Interviewer: What chemical problem does this site pose?

Designer: The target, a VapB-type antitoxin from Sulfolobaceae, presents helices and a connecting loop where greasy side chains lie among charges and exposed backbone. An antibody Fv has to cover the former while satisfying the latter.

Interviewer: The target sequence is: MEPLKVKLSSGKEIVIDENVITVLNKYARTLLTLEGVAKEINLSGWEEAYDLIKSVPSWVLWTPLEMQKRSG

The starting heavy chain (HC) and light chain (LC) variable domains are: VH: EVQLVESGGGLVQPGGSLRLSCAASGFTLIGSQMHWVRQAPGKGLEWVASIFVDDGYTSYADSVKGRFTISADTSKNTAYLQMNSLRAEDTAVYYCARFGKEPDPSPHGFSLNDYWGQGTLVTVSS VL: DIQMTQSPSSLSASVGDRVTITCRASQSIYDLLAWYQQKPGKAPKLLIYSASTLQSGVPSRFSGSRSGTDFTLTISSLQPEDFATYYCQQDDFVTSRWTFGQGTKVEIK

Backbone model:
């Protein structure tokens, strides 16, 4: 199965690996901030994290990682 | 004028059942994460359960899993905690709480409101 | 389960004192730790989330920090309204379960 990749509005590509999915689930399901997302996955700042949040399909954010692993 | 009102607490025998309600006013449950947090007399806080209202995703503490069910009814603007097979150790004040995360292009990424009810007492005793 | 060890269990302080409360997680929880304040007979109030992010409307004398798995709540100059019990809370994003620390009661000296 091919890893999911998203292209940000800046043109930068982000591979949606297990670490990124974990952080995005945390953003969706907890009180984690966009600054926190950027820190945890080494983005340039909250603006880039916001761009990423808008660029992924909503199921990437909301579906727990363990269920995502079952799909692929 | 935001208000959460818990109800349904009371005295119940071990093995019994009770349904707590958390009625919301001044906001809609849509977009909410709802929680039940309990506090036994003289003790600390214990998280019980949560639900993401929009997709029904739920989580439970191990101490209540299989016995308690959290749910929400957006048409009644009310969250619920169905408590079955009650035990003495379930005796506590039960708080409901609402967390609302509205997406926002900001360093936080959302506007957050947290609101708590006053609690309802559940006593499990013979 | 992730264990949260909160210390001290209680402390006595005077108005104007600097107060420090700590929580240690049994394993990495990233920055996903919150601090709550609870006054007698009242529901908990969220102060800080993501280890150091101040909730809207919370006074700036409250701050949070992280060093590895050690988390600290600091009140830079204690005010009369700050005498309360404080709880840390972690959010286990893998299991979607939450754990509160044991609490720290801040009392008037």
């Amino acid at each position: 199965m091919e890893p999911l990749k998203v292209k940000l509005s800046s043109g930068k590509e982000i591979v949606i690996d297990e670490n990124v999915i974990t952080v995005l689930n945390k953003y969706a399901r907890t009180l984690l901030t966009l600054e926190g997302v950027a820190k945890e996955i080494n983005l340039s700042g909250w603006e880039e994290a916001y761009d990423l949040i808008k660029s992924v399909p909503s199921w990437v954010l909301w579906t727990p990682l363990e269920m995502q692993k079952r799909s692929g | 004028e935001v208000q959460l009102v818990e109800s349904g607490g009371g005295l119940v025998q071990p093995g019994g059942s009770l349904r707590l309600s958390c009625a919301a006013s001044g906001f809609t449950l849509i977009g909410s994460q709802m929680h039940w947090v309990r506090q036994a007399p003289g003790k600390g806080l214990e998280w019980v359960a949560s639900i993401f209202v929009d997709d029904g995703y739920t989580s439970y503490a191990d101490s209540v899993k299989g016995r308690f069910t959290i749910s929400a009814d957006t048409s009644k603007n009310t969250a619920y905690l169905q408590m079955n097979s009650l035990r003495a150790e379930d005796t506590a004040v039960y708080y409901c709480a609402r967390f609302g995360k509205e997406p926002d292009p900001s360093p936080h990424g959302f506007s957050l409101n947290d609101y708590w009810g006053q609690g309802t007492l559940v006593t499990v005793s013979s | 389960d992730i264990q949260m060890t909160q210390s001290p269990s209680s402390l006595s302080a005077s108005v104007g004192d600097r107060v420090t409360i700590t929580c240690r997680a049994s394993q990495s929880i990233y920055d996903l730790l919150a601090w709550y304040q609870q006054k007698p007979g009242k529901a908990p109030k969220l102060l800080i989330y993501s280890a150091s992010t101040l909730q809207s409307g919370v006074p700036s004398r409250f701050s949070g920090s992280r060093s590895g798995t050690d988390f600290t709540l600091t009140i830079s100059s204690l005010q009369p309204e700050d005498f309360a019990t404080y709880y840390c809370q972690q959010d286990d994003f893998v299991t979607s379960r939450w754990t509160f620390g044991q609490g720290t009661k801040v009392e008037i000296k």

How should I read the results?

Designer: Every structure is a prediction, and every change in binding is a model's assessment of it, not a measurement. Numbering is sequential along each chain. Binder residues carry HC or LC, and the rest belong to the target. Each mutant is compared with the incumbent, the best design so far.

Interviewer: HC F110, in CDR-H3, rests against Y27 and L31. What does HC F110H do?

Designer: Computed binding goes down, and the mutant has no reliable placement. Histidine is probably too polar for that hydrophobic patch.

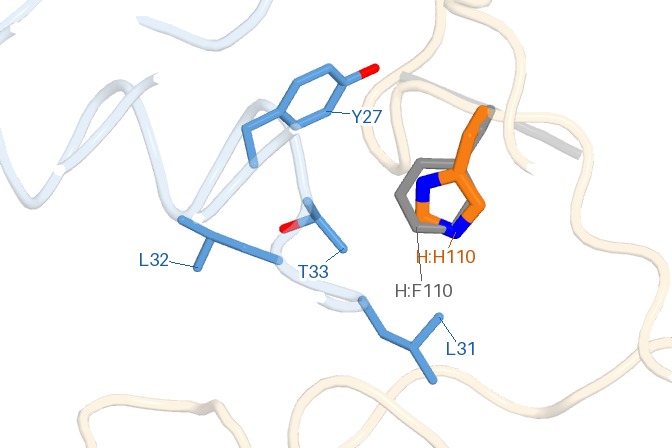
HC F110H near Y27 and L31, with the old side chain gray, the new one orange and target residues blue. Here and below, any dashes link polar atoms that lie close in one sampled model; the text counts only contacts that most of the models share.

Interviewer: And HC F52D, where a CDR-H2 ring lies against R29 and W62?

Designer: It is predicted to be harmful. The new geometry is uncertain, but a possible charge pair with arginine seems a poor trade for aromatic packing.

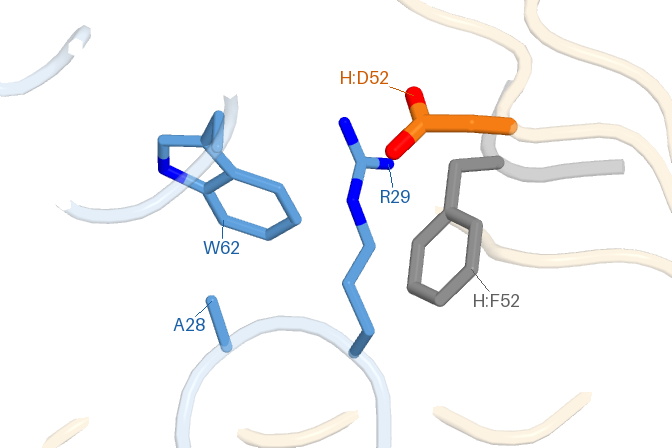
HC F52D laid onto the earlier pose, beside R29 and W62.

Interviewer: LC Y30, in CDR-L1, touches K26 and E40. What about LC Y30F?

Designer: Computed binding falls, with no dependable pose. Only the hydroxyl is removed, which suggests it matters beside these charged residues.

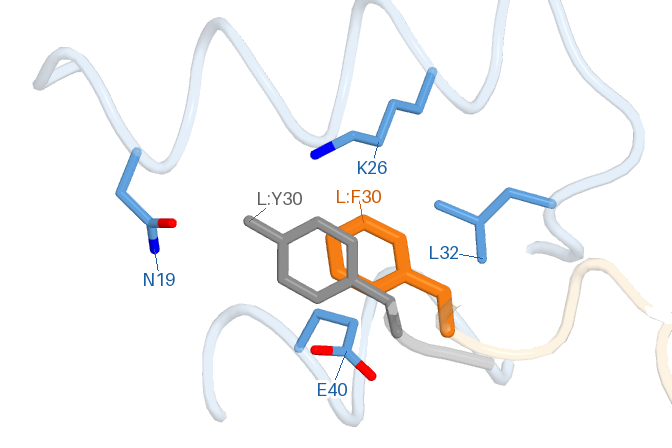
LC Y30F with K26 and E40.

Interviewer: LC Y49V changes a framework residue that contacts L31. How does it fare?

Designer: This substitution is predicted to be harmful. Its contacts are unresolved, though valine may be too short to reach the leucine.

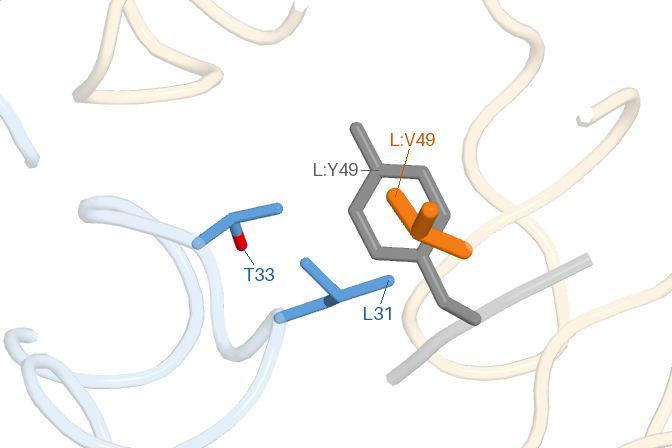
LC Y49V with L31 and T33.

Interviewer: HC P107, in CDR-H3, touches E35 and W46 and forms backbone hydrogen bonds with L34 and E35. What happens with HC P107Y?

Designer: Computed binding drops, and no clear arrangement emerges. Proline may hold the loop in shape for that backbone pairing.

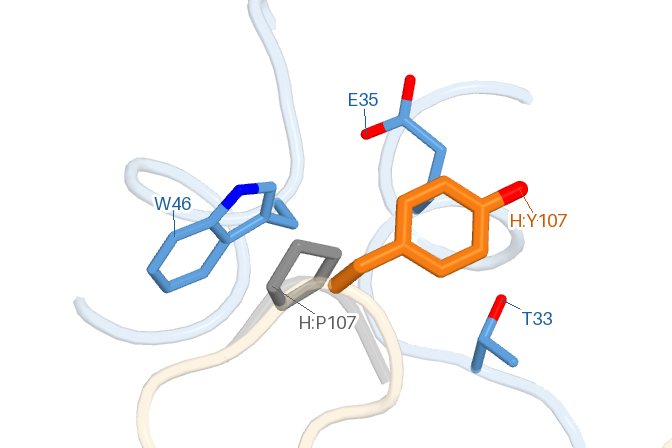
HC P107Y near E35 and W46.

Interviewer: LC S50, in CDR-L2, only grazes L31, L32 and T33. What about LC S50E?

Designer: It is predicted to be harmless, with binding about level. Glutamate contacts L32 and T33 and hydrogen bonds to the side chain and backbone of T33, perhaps just repaying the cost of stripping water from its charge. The starting design remains the incumbent.

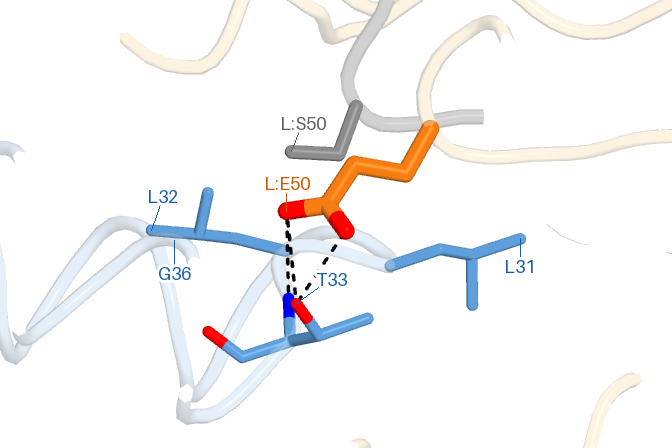
LC S50E beside L31, L32 and T33.

Interviewer: HC P103, in CDR-H3, has no consistent target contact. What does HC P103F do?

Designer: Computed binding goes up. The ring settles against Y27 and W62, probably covering aromatic surface that proline leaves unused. This mutant becomes the incumbent, so HC F103 carries forward.

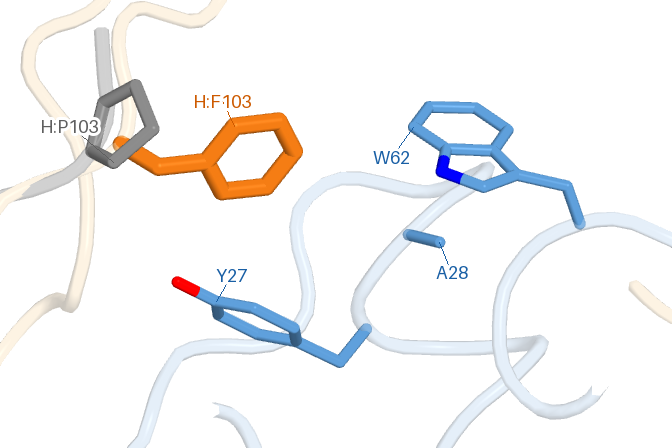
HC P103F with Y27, A28 and W62.

Interviewer: In this incumbent, LC S50 hydrogen bonds to the backbone of L31. How does LC S50W fare?

Designer: Computed binding goes down sharply. Tryptophan leans on L31 and T33 but loses the hydrogen bond, and its bulk apparently makes a poor replacement.

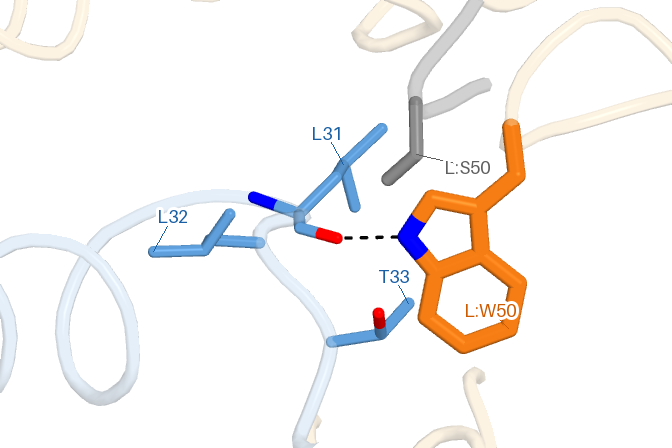
LC S50W beside L31, L32 and T33.

Interviewer: LC D91, in CDR-L3, lightly brushes R29, T30 and L31. And LC D91L?

Designer: It is predicted to be very harmful. Leucine finds no lasting contact, although HC F103 gains one with A28. The contacts do not explain so large a loss.

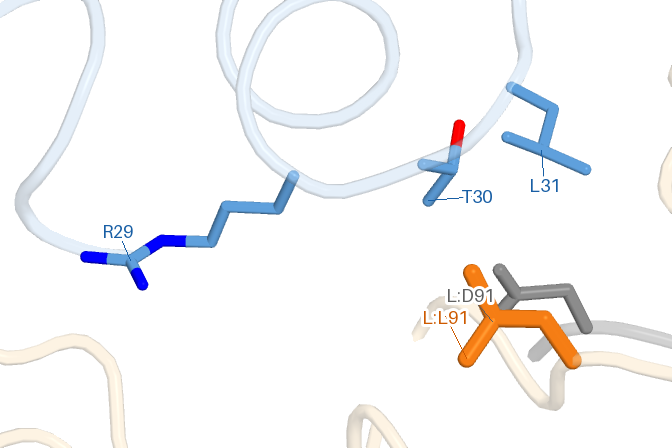
LC D91L near R29, T30 and L31.

Interviewer: HC D55, in CDR-H2, forms a salt bridge with R29. What follows from HC D55W?

Designer: A large fall in computed binding. Tryptophan meets W62, and LC S96 picks up a hydrogen bond to R29, but these seemingly cannot replace the charge pair.

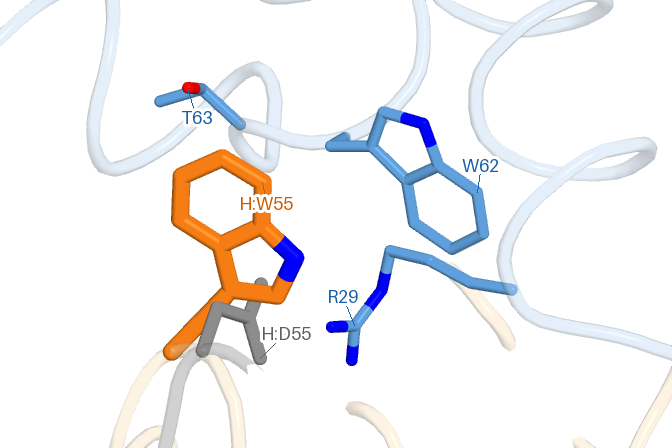
HC D55W with R29 and W62.

Interviewer: HC H108, in CDR-H3, sits against T33 and pairs backbone to backbone with L34. What about HC H108Y?

Designer: Computed binding drops steeply, and the model cannot place the mutant with confidence. The larger ring may disturb the backbone pairing.

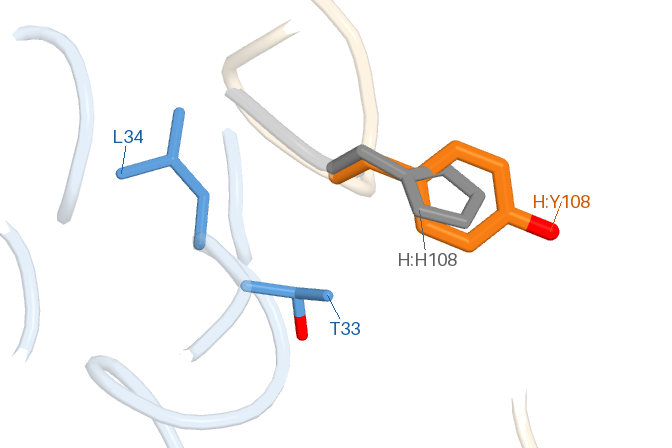
HC H108Y beside T33 and L34.

Interviewer: In the same loop, HC L112 contacts L31. How does HC L112M do?

Designer: Though conservative, it is predicted to be very harmful. There is no trustworthy pose, so I can only infer that branched leucine fits better than flexible methionine.

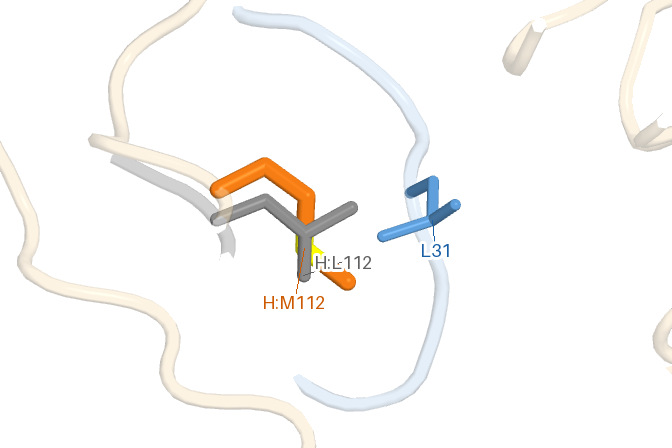
HC L112M next to L31.

Interviewer: HC F110 still lies against Y27 and L31. What does HC F110H do in the present incumbent?

Designer: Computed binding goes far down. Histidine touches T33 and L34 instead. The losses in both backgrounds suggest that the original patch needs a nonpolar ring.

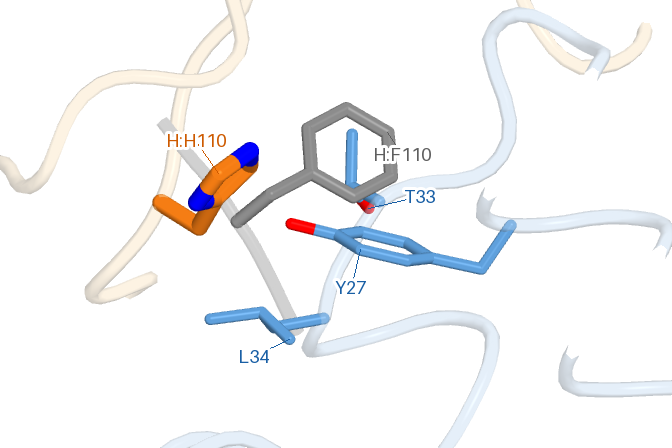
HC F110H near Y27, T33 and L34, with the old binder laid onto the new pose.

Interviewer: And LC S50F, replacing the serine that bonds to the L31 backbone?

Designer: It is predicted to be strongly harmful, with its placement unresolved. Since glutamate is tolerated in the starting design and both aromatics fare badly here, this position probably prefers a polar group able to reach the target's backbone.

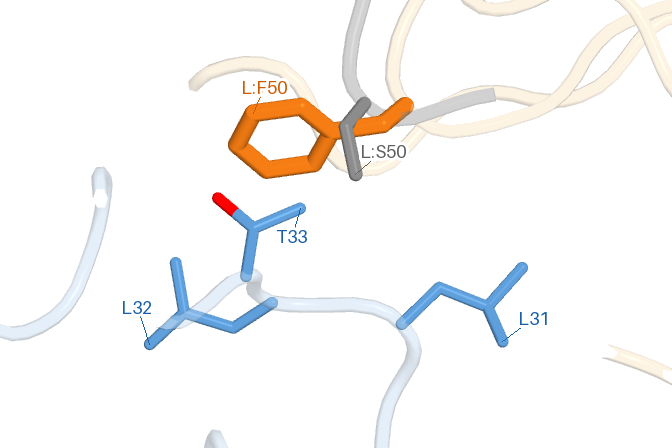
LC S50F beside L31, L32 and T33.

Interviewer: LC F93, in CDR-L3, contacts N25, K26 and T30. What happens with LC F93W?

Designer: The substitution is predicted to be helpful and joins the incumbent. Tryptophan keeps the K26 packing and adds a hydrogen bond from its own backbone to K26. That bond may outweigh the lost contacts with N25 and T30.

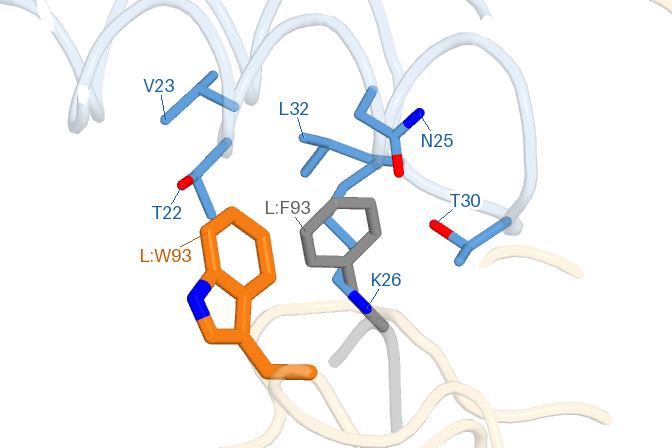
LC F93W with N25, K26 and T30.

Interviewer: HC S106, in CDR-H3, makes only glancing contact with L34 and W46. What about HC S106L?

Designer: Computed binding goes down heavily, so the incumbent stands. No convincing pose shows why, but leucine might crowd or reshape the loop beside HC P107.

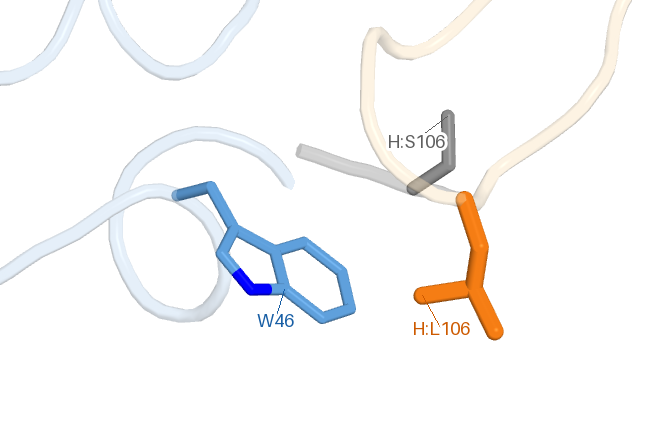
HC S106L near W46.

Interviewer: Which design comes out best overall?

Designer: The one carrying HC P103F and LC F93W. Its computed binding is far above that of the start, and its predicted interface is moderately confident.

Its sequence is: VH: EVQLVESGGGLVQPGGSLRLSCAASGFTLIGSQMHWVRQAPGKGLEWVASIFVDDGYTSYADSVKGRFTISADTSKNTAYLQMNSLRAEDTAVYYCARFGKEFDPSPHGFSLNDYWGQGTLVTVSS VL: DIQMTQSPSSLSASVGDRVTITCRASQSIYDLLAWYQQKPGKAPKLLIYSASTLQSGVPSRFSGSRSGTDFTLTISSLQPEDFATYYCQQDDWVTSRWTFGQGTKVEIK

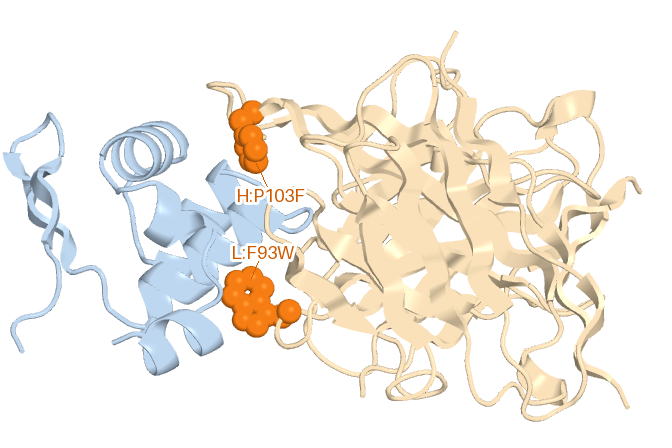
The whole final complex, with the target pale blue, the binder pale orange, and HC F103 and LC W93 as orange spheres.

Interviewer: So what does this target want from a binder?

Designer: The predictions favor aromatic cover for Y27 and W62 from HC F103, with HC F52 against R29 and W62, and tryptophan at LC 93 against K26. Around L31 they favor keeping HC F110, HC L112 and LC Y49, although the last two are not among the final model's steady contacts.

They also favor specific polar partners: an acid at HC 55 for R29, a tyrosine at LC 30 whose hydroxyl can bond to E40, and serine or glutamate at LC 50 for the loop's backbone. HC P107 and HC H108 supply the backbone pairing around L34 and E35. HC K101 bonds to the backbone of Y27, A28 and T30, though no mutant tests it.

The predictions argue against aromatics at LC 50, polar replacements for the packing rings, and extra bulk from HC 106 through HC 108. Light contact does not mean a position is free to change, as LC D91 and HC S106 show. Added hydrophobic surface looks most useful where it reaches an uncovered patch without giving up a salt bridge or hydrogen bond.